Reshaping a minibinder against AcuA

Our target is the acetoin utilization protein AcuA from Bacilli, with this sequence: MKIVSDPEEVFRHLKYNHFHPDLNRFREAHHQQQTLTQVMETEQAFMALAIVDSQIIGYTIILSPEEEERWIKLDFLKVLGVIEVAPTFRNRSIAKKLLHSIFTQQELEHYIIISLEYCWHWDLKLTNGDPYLYRNMLRKVLESARFVEYKTNDPDIKASEVNFLMARIGKAITSEQVSQFIRLAKYNK

And here is the 63-residue minibinder we start from: MSSSSSSIEDEILDSMRSRYFNMYIKDELRKRFGNTNYKRVFRFLVRQAKDFESALRLLRRLR

Here is the predicted structure of the unmutated complex.
């Protein structure tokens, strides 16, 4: 198994390799691959890929906020968009390896990366219906990649007490940029 | 023991749904309620759903 996050390698694999057909959480796998390739071509996005036998079996992407989101107001903010691993390859620490590999990219040290986590996305069968246990385990995994929780008045986060915002502060981010982020998160200002 | 704990954490991270699931739900709501009303319906869905299965059930029942 091979994990790649260098942009030139990522583009090469997106062009010449195929997604595993079960990378279909959102749409058919080849359509998802086309969509993610287009994002990499048209905006400043970052990916890591997991590859087995010339097949892409997992990925993560960091990309720009949506135009209608408050987060677009600061051009040094990016969003941890998704981590997906093909079901037959799960429980091998691949998603964790993807998460840690993407942050070896030095360009990401110029950004604050946010993760917006909502209980209505979660498969609570994994924690026997316990959303607080799910939240705590997800926080721990994100903390292993230097994410830290921040307060926000974002209505989607406020919709449940288990929802949360985490952010990873890049090493090149200034204290003024941190202050701008905290104000935006807390007050939408 | 450590294998069990690591397995649950891996499963949670492997199943992480974030911005793309919101985009999927918003697209379905736009089809049903139009560009001006879908945001209110999205907020209602987010407030009422407690997990992925309940979100899917609510989506199927919305008109």
């Amino acid at each position: 198994m091979k994990i790649v996050s260098d942009p030139e390698e990522v583009f090469r694999h997106l062009k010449y390799n195929h997604f595993h057909p079960d990378l279909n959480r959102f749409r058919e796998a080849h359509h998802q691959q086309q969509t993610l390739t287009q994002v990499m071509e048209t905006e400043q996005a970052f990916m890591a890929l997991a590859i087995v036998d010339s097949q892409i079996i997992g990925y993560t992407i960091i990309l720009s906020p949506e135009e209608e989101e408050r987060w677009i107001k600061l051009d040094f903010l990016k969003v941890l968009g998704v981590i997906e691993v093909a079901p037959t390859f799960r429980n091998r620490s691949i998603a964790k390896k993807l998460l840690h590999s993407i942050f070896t990219q030095q360009e990401l040290e110029h950004y604050i990366i946010i993760s917006l986590e909502y209980c209505w996305h979660w498969d609570l069968k994994l924690t026997n219906g316990d959303p607080y246990l799910y939240r705590n385990m997800l926080r721990k995994v994100l903390e292993s990649a230097r994410f830290v929780e921040y307060k926000t008045n974002d209505p989607d986060i406020k919709a449940s007490e288990v929802n949360f915002l985490m952010a990873r502060i890049g090493k090149a981010i200034t204290s003024e940029q941190v202050s701008q982020f905290i104000r935006l998160a807390k007050y939408n200002k | 023991m450590s294998s069990s704990s690591s397995s649950i954490e891996d499963e949670i991270l492997d199943s992480m749904r974030s911005r793309y699931f919101n985009m999927y739900i918003k697209d379905e709501l736009r089809k049903r309620f139009g560009n001006t009303n879908y945001k209110r319906v999205f907020r209602f869905l987010v407030r009422q759903a407690k997990d992925f299965e309940s979100a899917l059930r609510l989506l199927r029942r919305l008109r």

The site on AcuA includes a strand running from V79 to V85, a hydrophobic helical surface around L138 and V141, the aromatic residues F26 and W120, and an acidic loop bearing E66, E68 and E69. The structures and binding changes you will meet all come from a computer model judging predicted interfaces, with nothing measured. Each step mutates the best design so far, and every mutated position is the binder's.

We begin with E to M at position 9 in the first helix, F to L at position 21 in the second, and R to I at position 43 and V to L at position 46 in the third. The model cannot place the starting binder reliably, so their contacts are unknown. The variant underperforms in silico. It has no dependable placement either, which leaves the loss unexplained.

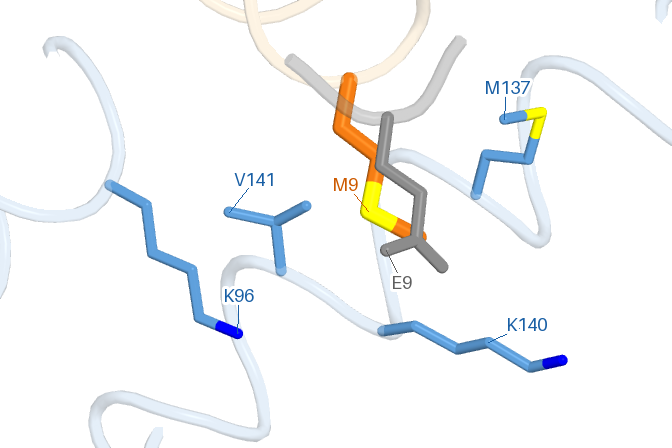
E to M at position 9, with the old side chain gray, the new one orange, and target K96, M137, K140 and V141 blue. Dashes in these pictures mark polar contacts in a single prediction; a bond that most other predictions lack is treated as absent in the text.

Next come E to D at position 9, D to N at position 14, R to K at position 17 and Y to D at position 20, spanning the first helix, a short strand and the second helix. Their original partners are again unknown. This version is predicted to bind more weakly, and offers no trustworthy structure to say why.

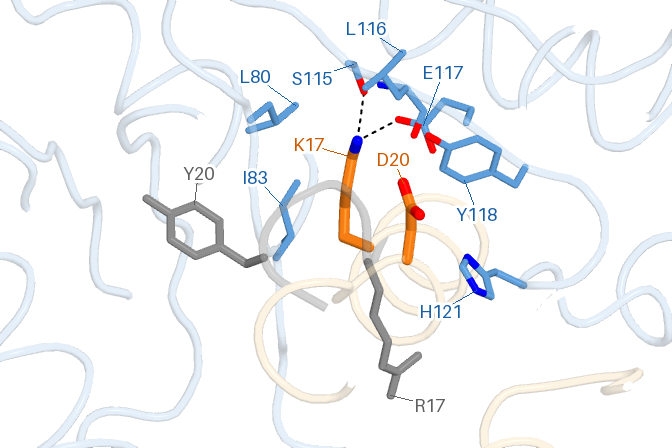
Y to D at position 20 and R to K at position 17 near target L80, Y118 and H121, with the old binder laid onto the new pose.

Now take A to Q at position 55, in the fourth helix, still without known contacts. By the model, this variant is less likely to bind. Glutamine may need more room than the position offers, but that is a guess.

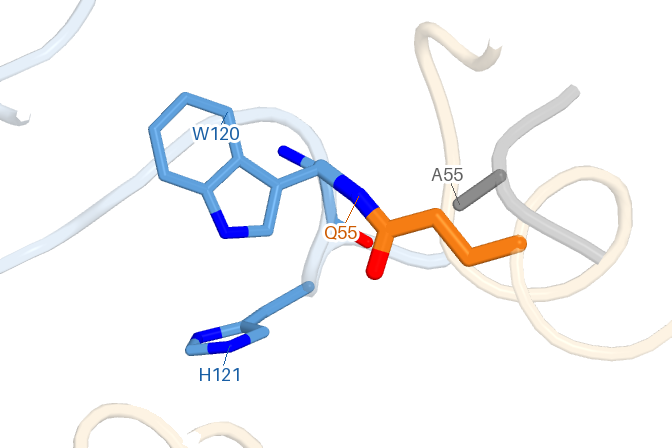
A to Q at position 55, beside target W120 and H121.

The following step scatters mutations along the same unplaced binder: S to A at position 7, F to T at position 21, R to T at position 47 and F to L at position 52. Predicted binding is worse, and we cannot assign the blame to any one of them.

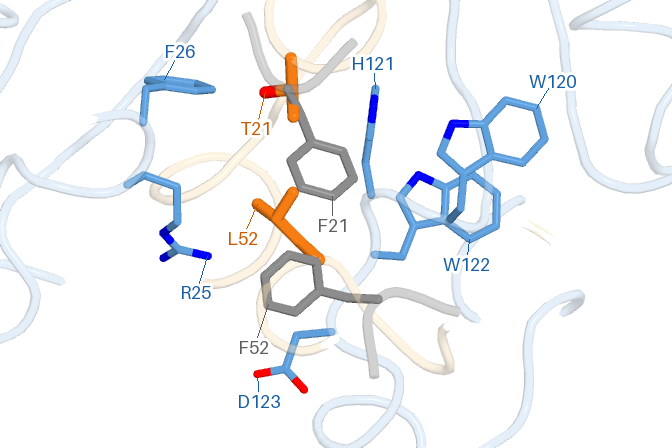
F to L at position 52 and F to T at position 21, with target F26, W120 and W122.

What about F to H at position 21 alone, again with no contacts to guide us? It underperforms in silico. Its placement stays uncertain, though a smaller, more polar ring might give up useful hydrophobic packing.

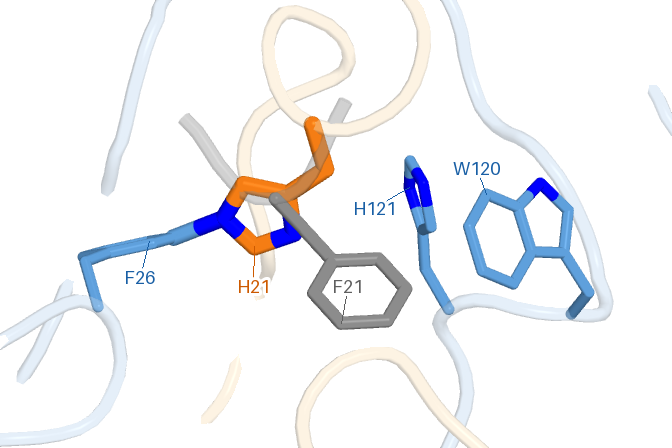
F to H at position 21, near target F26, W120 and H121.

Still on the starting design, we try M to R at position 23, a second-helix residue with no known partner. The variant is predicted to bind more tightly and becomes the best design so far. Now there is an interface to read. Binder R23 forms salt bridges with target E43 and E66, rests against L63 and hydrogen-bonds to the backbone of S64. A long, positive side chain probably helps anchor the helix at this acidic patch.

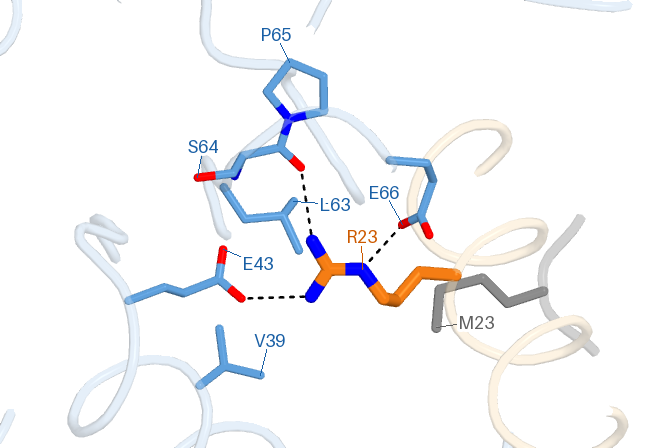
M to R at position 23, among target E43, L63, S64 and E66.

Further along that helix, E to Y at position 28 replaces a glutamate that pairs with target R27. Predicted binding is about the same, so we keep glutamate. The tyrosine finds no lasting partner, while binder D10 gains a salt bridge to target K96. The original bridge may be dispensable, or offset by such shifts.

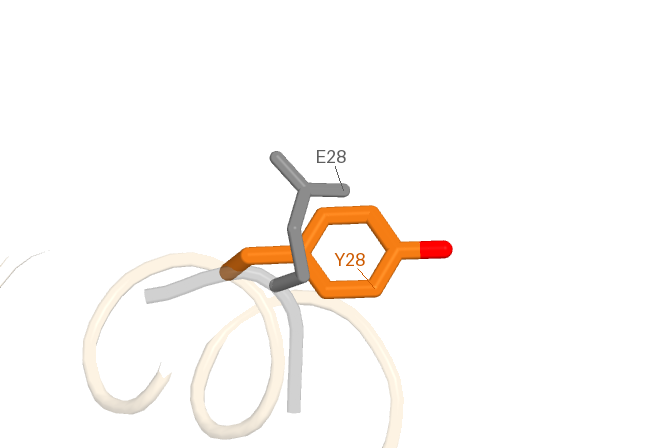
E to Y at position 28, with the old binder laid onto the new pose and no target residue near enough to draw.

In the binder's strand, we try R to K at position 17 by itself. The arginine hydrogen-bonds to the backbone of target H121 and sits near R25, another positive charge. The model sees essentially no difference, and arginine stays. Lysine leans on target F26 and H121, perhaps trading one modest contact for another while leaving the charge unchanged.

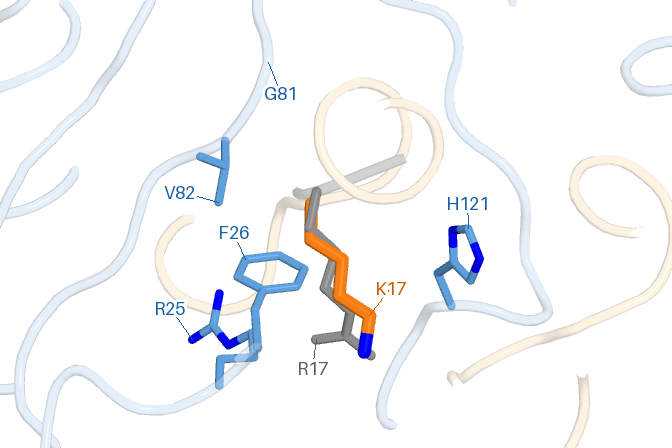
R to K at position 17, with target R25, F26 and H121.

Now consider I to N at position 12, L to V at position 13, R to A at position 17 and V to H at position 46. Binder I12 lies against target Y134, M137 and L138, and binder L13 against target I83, A95, K96 and V141. The arginine meets target H121, and the valine W120. This design is predicted to bind far worse and loses its reliable placement. Stripping hydrophobic bulk from the first helix is a plausible cause, though no mutation is isolated.

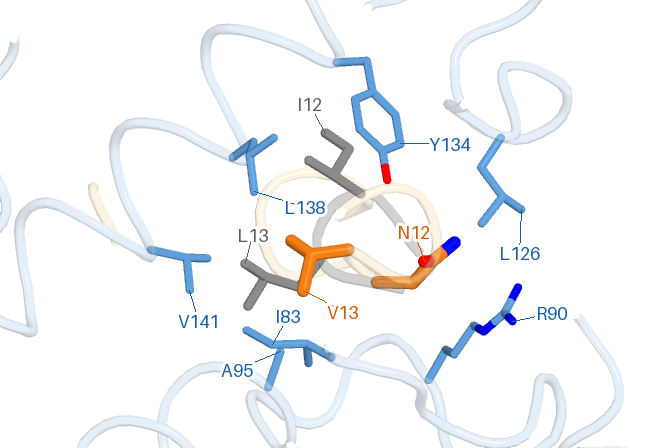
L to V at position 13 and I to N at position 12, facing target I83, Y134, L138 and V141.

Another group follows: S to P at position 5, D to E at position 10, N to K at position 37 and K to L at position 39. Binder D10 contacts target N91 and S93, binder K39 touches target E68, and the others have no steady partners. The combination underperforms in silico. Its position on AcuA becomes uncertain, so contacts cannot explain the result.

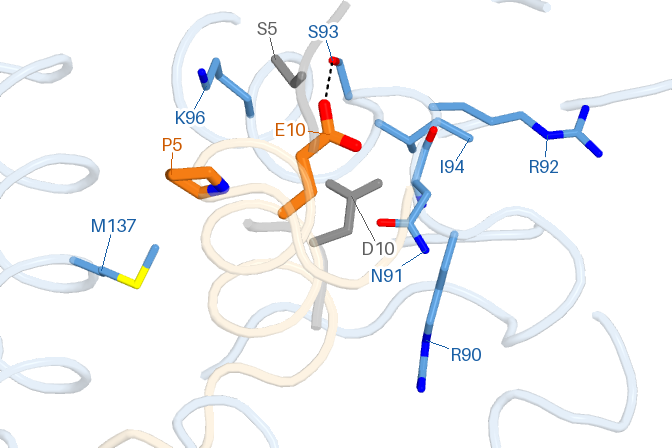
D to E at position 10 and S to P at position 5, with target N91, S93 and M137.

In a binder loop, K to A at position 50 trims a lysine that only grazes target W120. Binding is predicted to weaken, and the model no longer settles on a placement. So faint a contact hardly accounts for that; perhaps the lysine supports the binder's own shape.

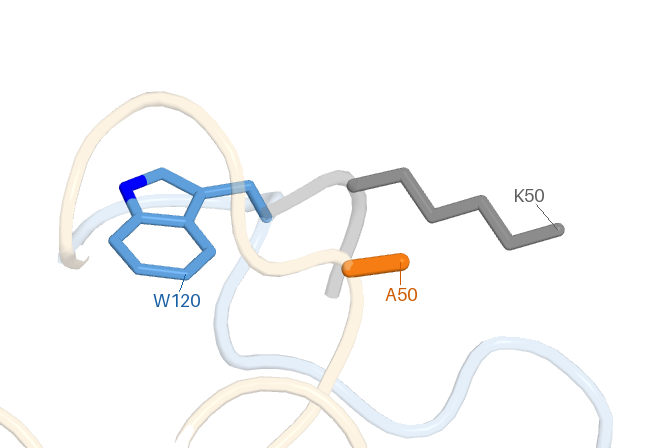
K to A at position 50 near target W120, with the variant laid onto the earlier pose.

With L to I at position 56, we alter a fourth-helix residue that just brushes target R25. The variant performs about equally in silico and is set aside. Isoleucine makes no persistent contact, suggesting a position at the interface's margin.

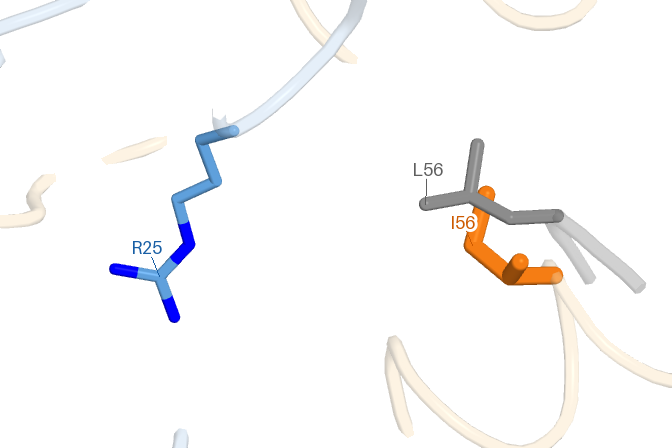
L to I at position 56, with target R25.

Back in the second helix comes Y to R at position 24. The tyrosine lies against target F26 and R27 and hydrogen-bonds to the backbone of F26. By the model, the variant is far less likely to bind, and it cannot be placed with confidence. Losing the ring while bringing positive charge toward target R27 is a likely reason.

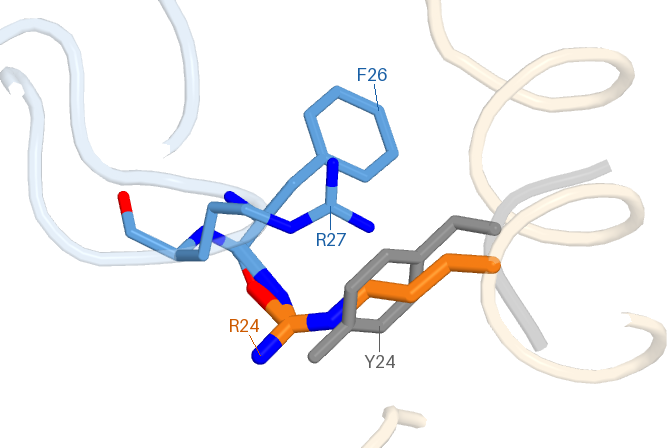
Y to R at position 24, beside target F26 and R27.

Now D to E at position 10 appears alone. The aspartate touches target N91 and S93, hydrogen-bonding to the latter's backbone. This variant is predicted to bind far more tightly, and we carry it forward. Glutamate hydrogen-bonds to target S93 and the backbone of R92, while binder N22 and I25 gain contact with target W120. The extra reach may let the whole binder seat better. Notice that this same mutation was part of a losing group, where its companions apparently masked the benefit.

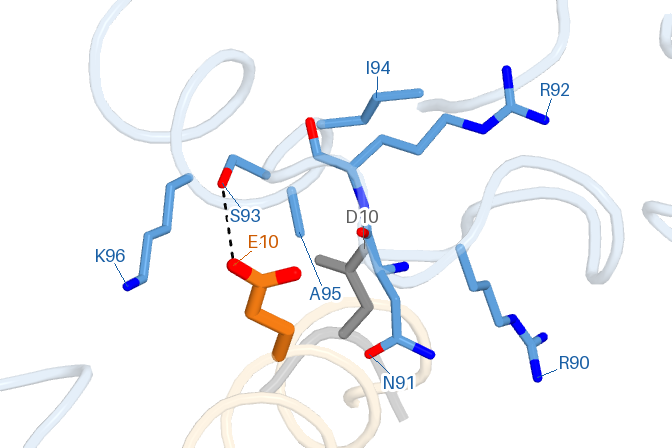
D to E at position 10, alongside target N91, R92 and S93.

Next is R to P at position 19, at the start of the second helix. The arginine bridges to target E69, lies against V79, L116 and Y118, and shares a backbone hydrogen bond with G81. Predicted binding hardly moves, so proline is not kept. It touches target V79, G81 and L116 without the bridge or backbone bond, which suggests that nonpolar contact can serve here.

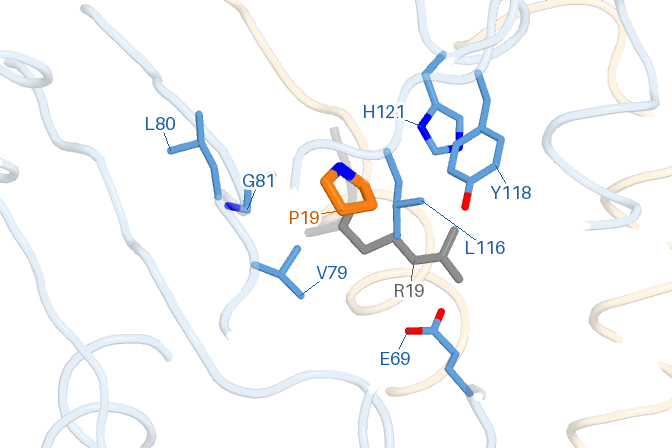
R to P at position 19, with target E69, V79, G81 and L116.

We then combine R to P at position 17, R to L at position 19, V to T at position 46 and F to V at position 52. Binder R17 sits by target R25 and F26, and binder R19 has the contacts just described. The valine touches target W120, while the phenylalanine touches R25 and makes backbone bonds with W120 and W122. The set outperforms the best design so far in silico and replaces it.

Binder P17 makes only light contact, and binder L19 retains the packing and backbone bond of its predecessor. The threonine still meets target W120, and the new valine keeps the backbone bonds while nestling against target H121, W122 and D123. Binder K26 also gains a bridge to target E66. Less repulsion near target R25 and a closer fit could both contribute, but the credit belongs to the group.

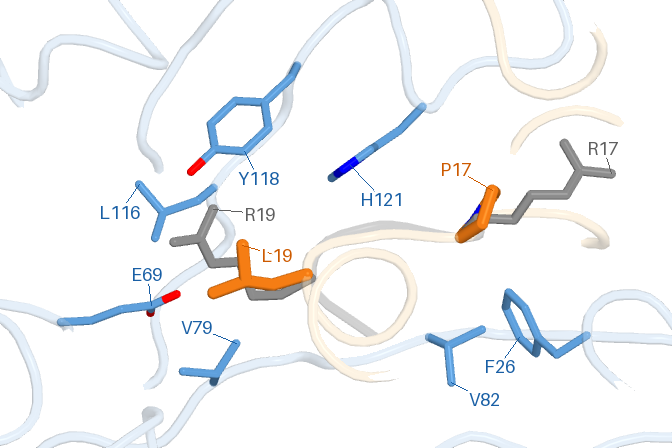
R to L at position 19 and R to P at position 17, among target F26, V79, L116 and Y118.

In the fourth helix, E to D at position 53 shortens a side chain that scarcely reaches target K125. The prediction is about level, and glutamate remains. Aspartate forms a salt bridge with that lysine but also approaches target D123, so attraction and repulsion may cancel.

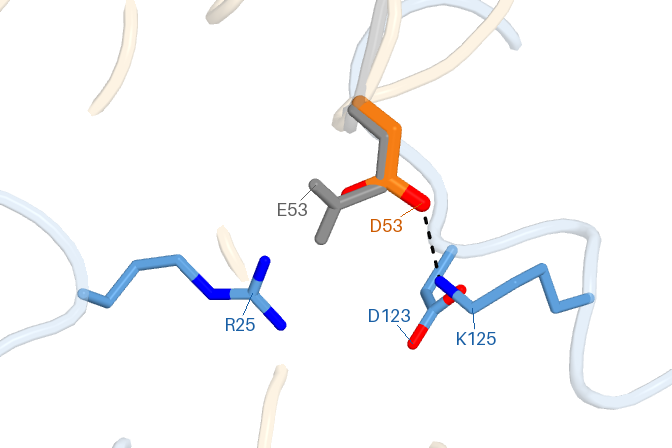
E to D at position 53, near target D123 and K125.

Now take E to D at position 10, L to Q at position 19, R to M at position 23 and Y to F at position 24. On the target, the old residues engage S93, the V79 patch, E43 and E66, and F26 and R27, respectively. The variant is predicted to bind more weakly. Aspartate adds a bridge to target K96, and glutamine hydrogen-bonds to E66 and Y118. However, methionine loses the arginine's salt bridges, and phenylalanine loses the hydrogen bond to target F26. Those losses may outweigh the gains, though we cannot separate the effects.

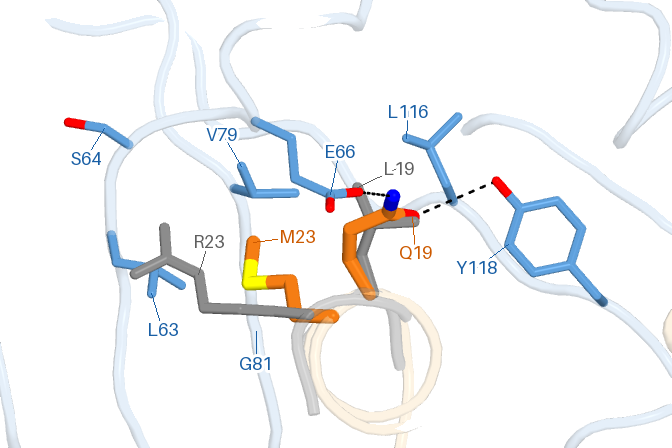
L to Q at position 19 and R to M at position 23, with target L63, E66, L116 and Y118.

The best design overall therefore carries E10, P17, L19, R23, T46 and V52. It is predicted to bind far better than the start, with a confidently modelled interface, and reads: MSSSSSSIEEEILDSMPSLYFNRYIKDELRKRFGNTNYKRVFRFLTRQAKDVESALRLLRRLR

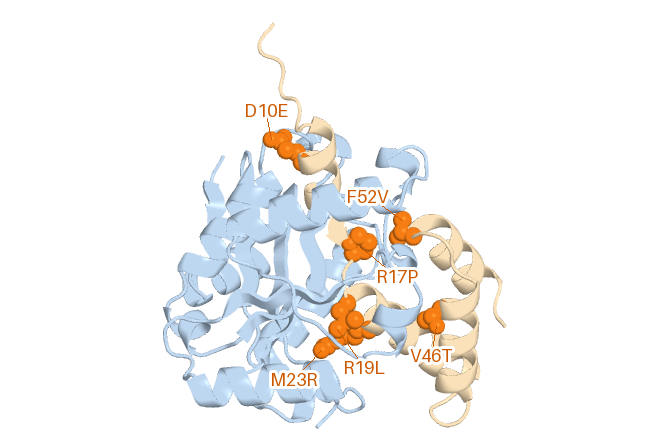
The final complex, with AcuA pale blue, the binder pale orange and the side chains that differ from the start as orange spheres.

So what does AcuA want from a binder? The predictions most clearly favor arginine at position 23, facing target E43 and E66, and glutamate at position 10, reaching the target loop around S93. They favor keeping tyrosine at position 24 against target F26. With less certainty, they support bulky hydrophobic residues at positions 12 and 13, an uncharged residue at 17 and nonpolar packing at 19. In the modelled complex, binder D14, M16, L19 and Y20 make backbone bonds to the target strand, while binder F21, I25, T46, V52 and A55 gather around target W120.

The predictions argue against arginine at position 24, histidine at 21, glutamine at 55 and alanine at 50, and, from a grouped change only, against smaller or polar residues at 12 and 13. They also show no reward for a new salt bridge at position 53 that brings like charges together.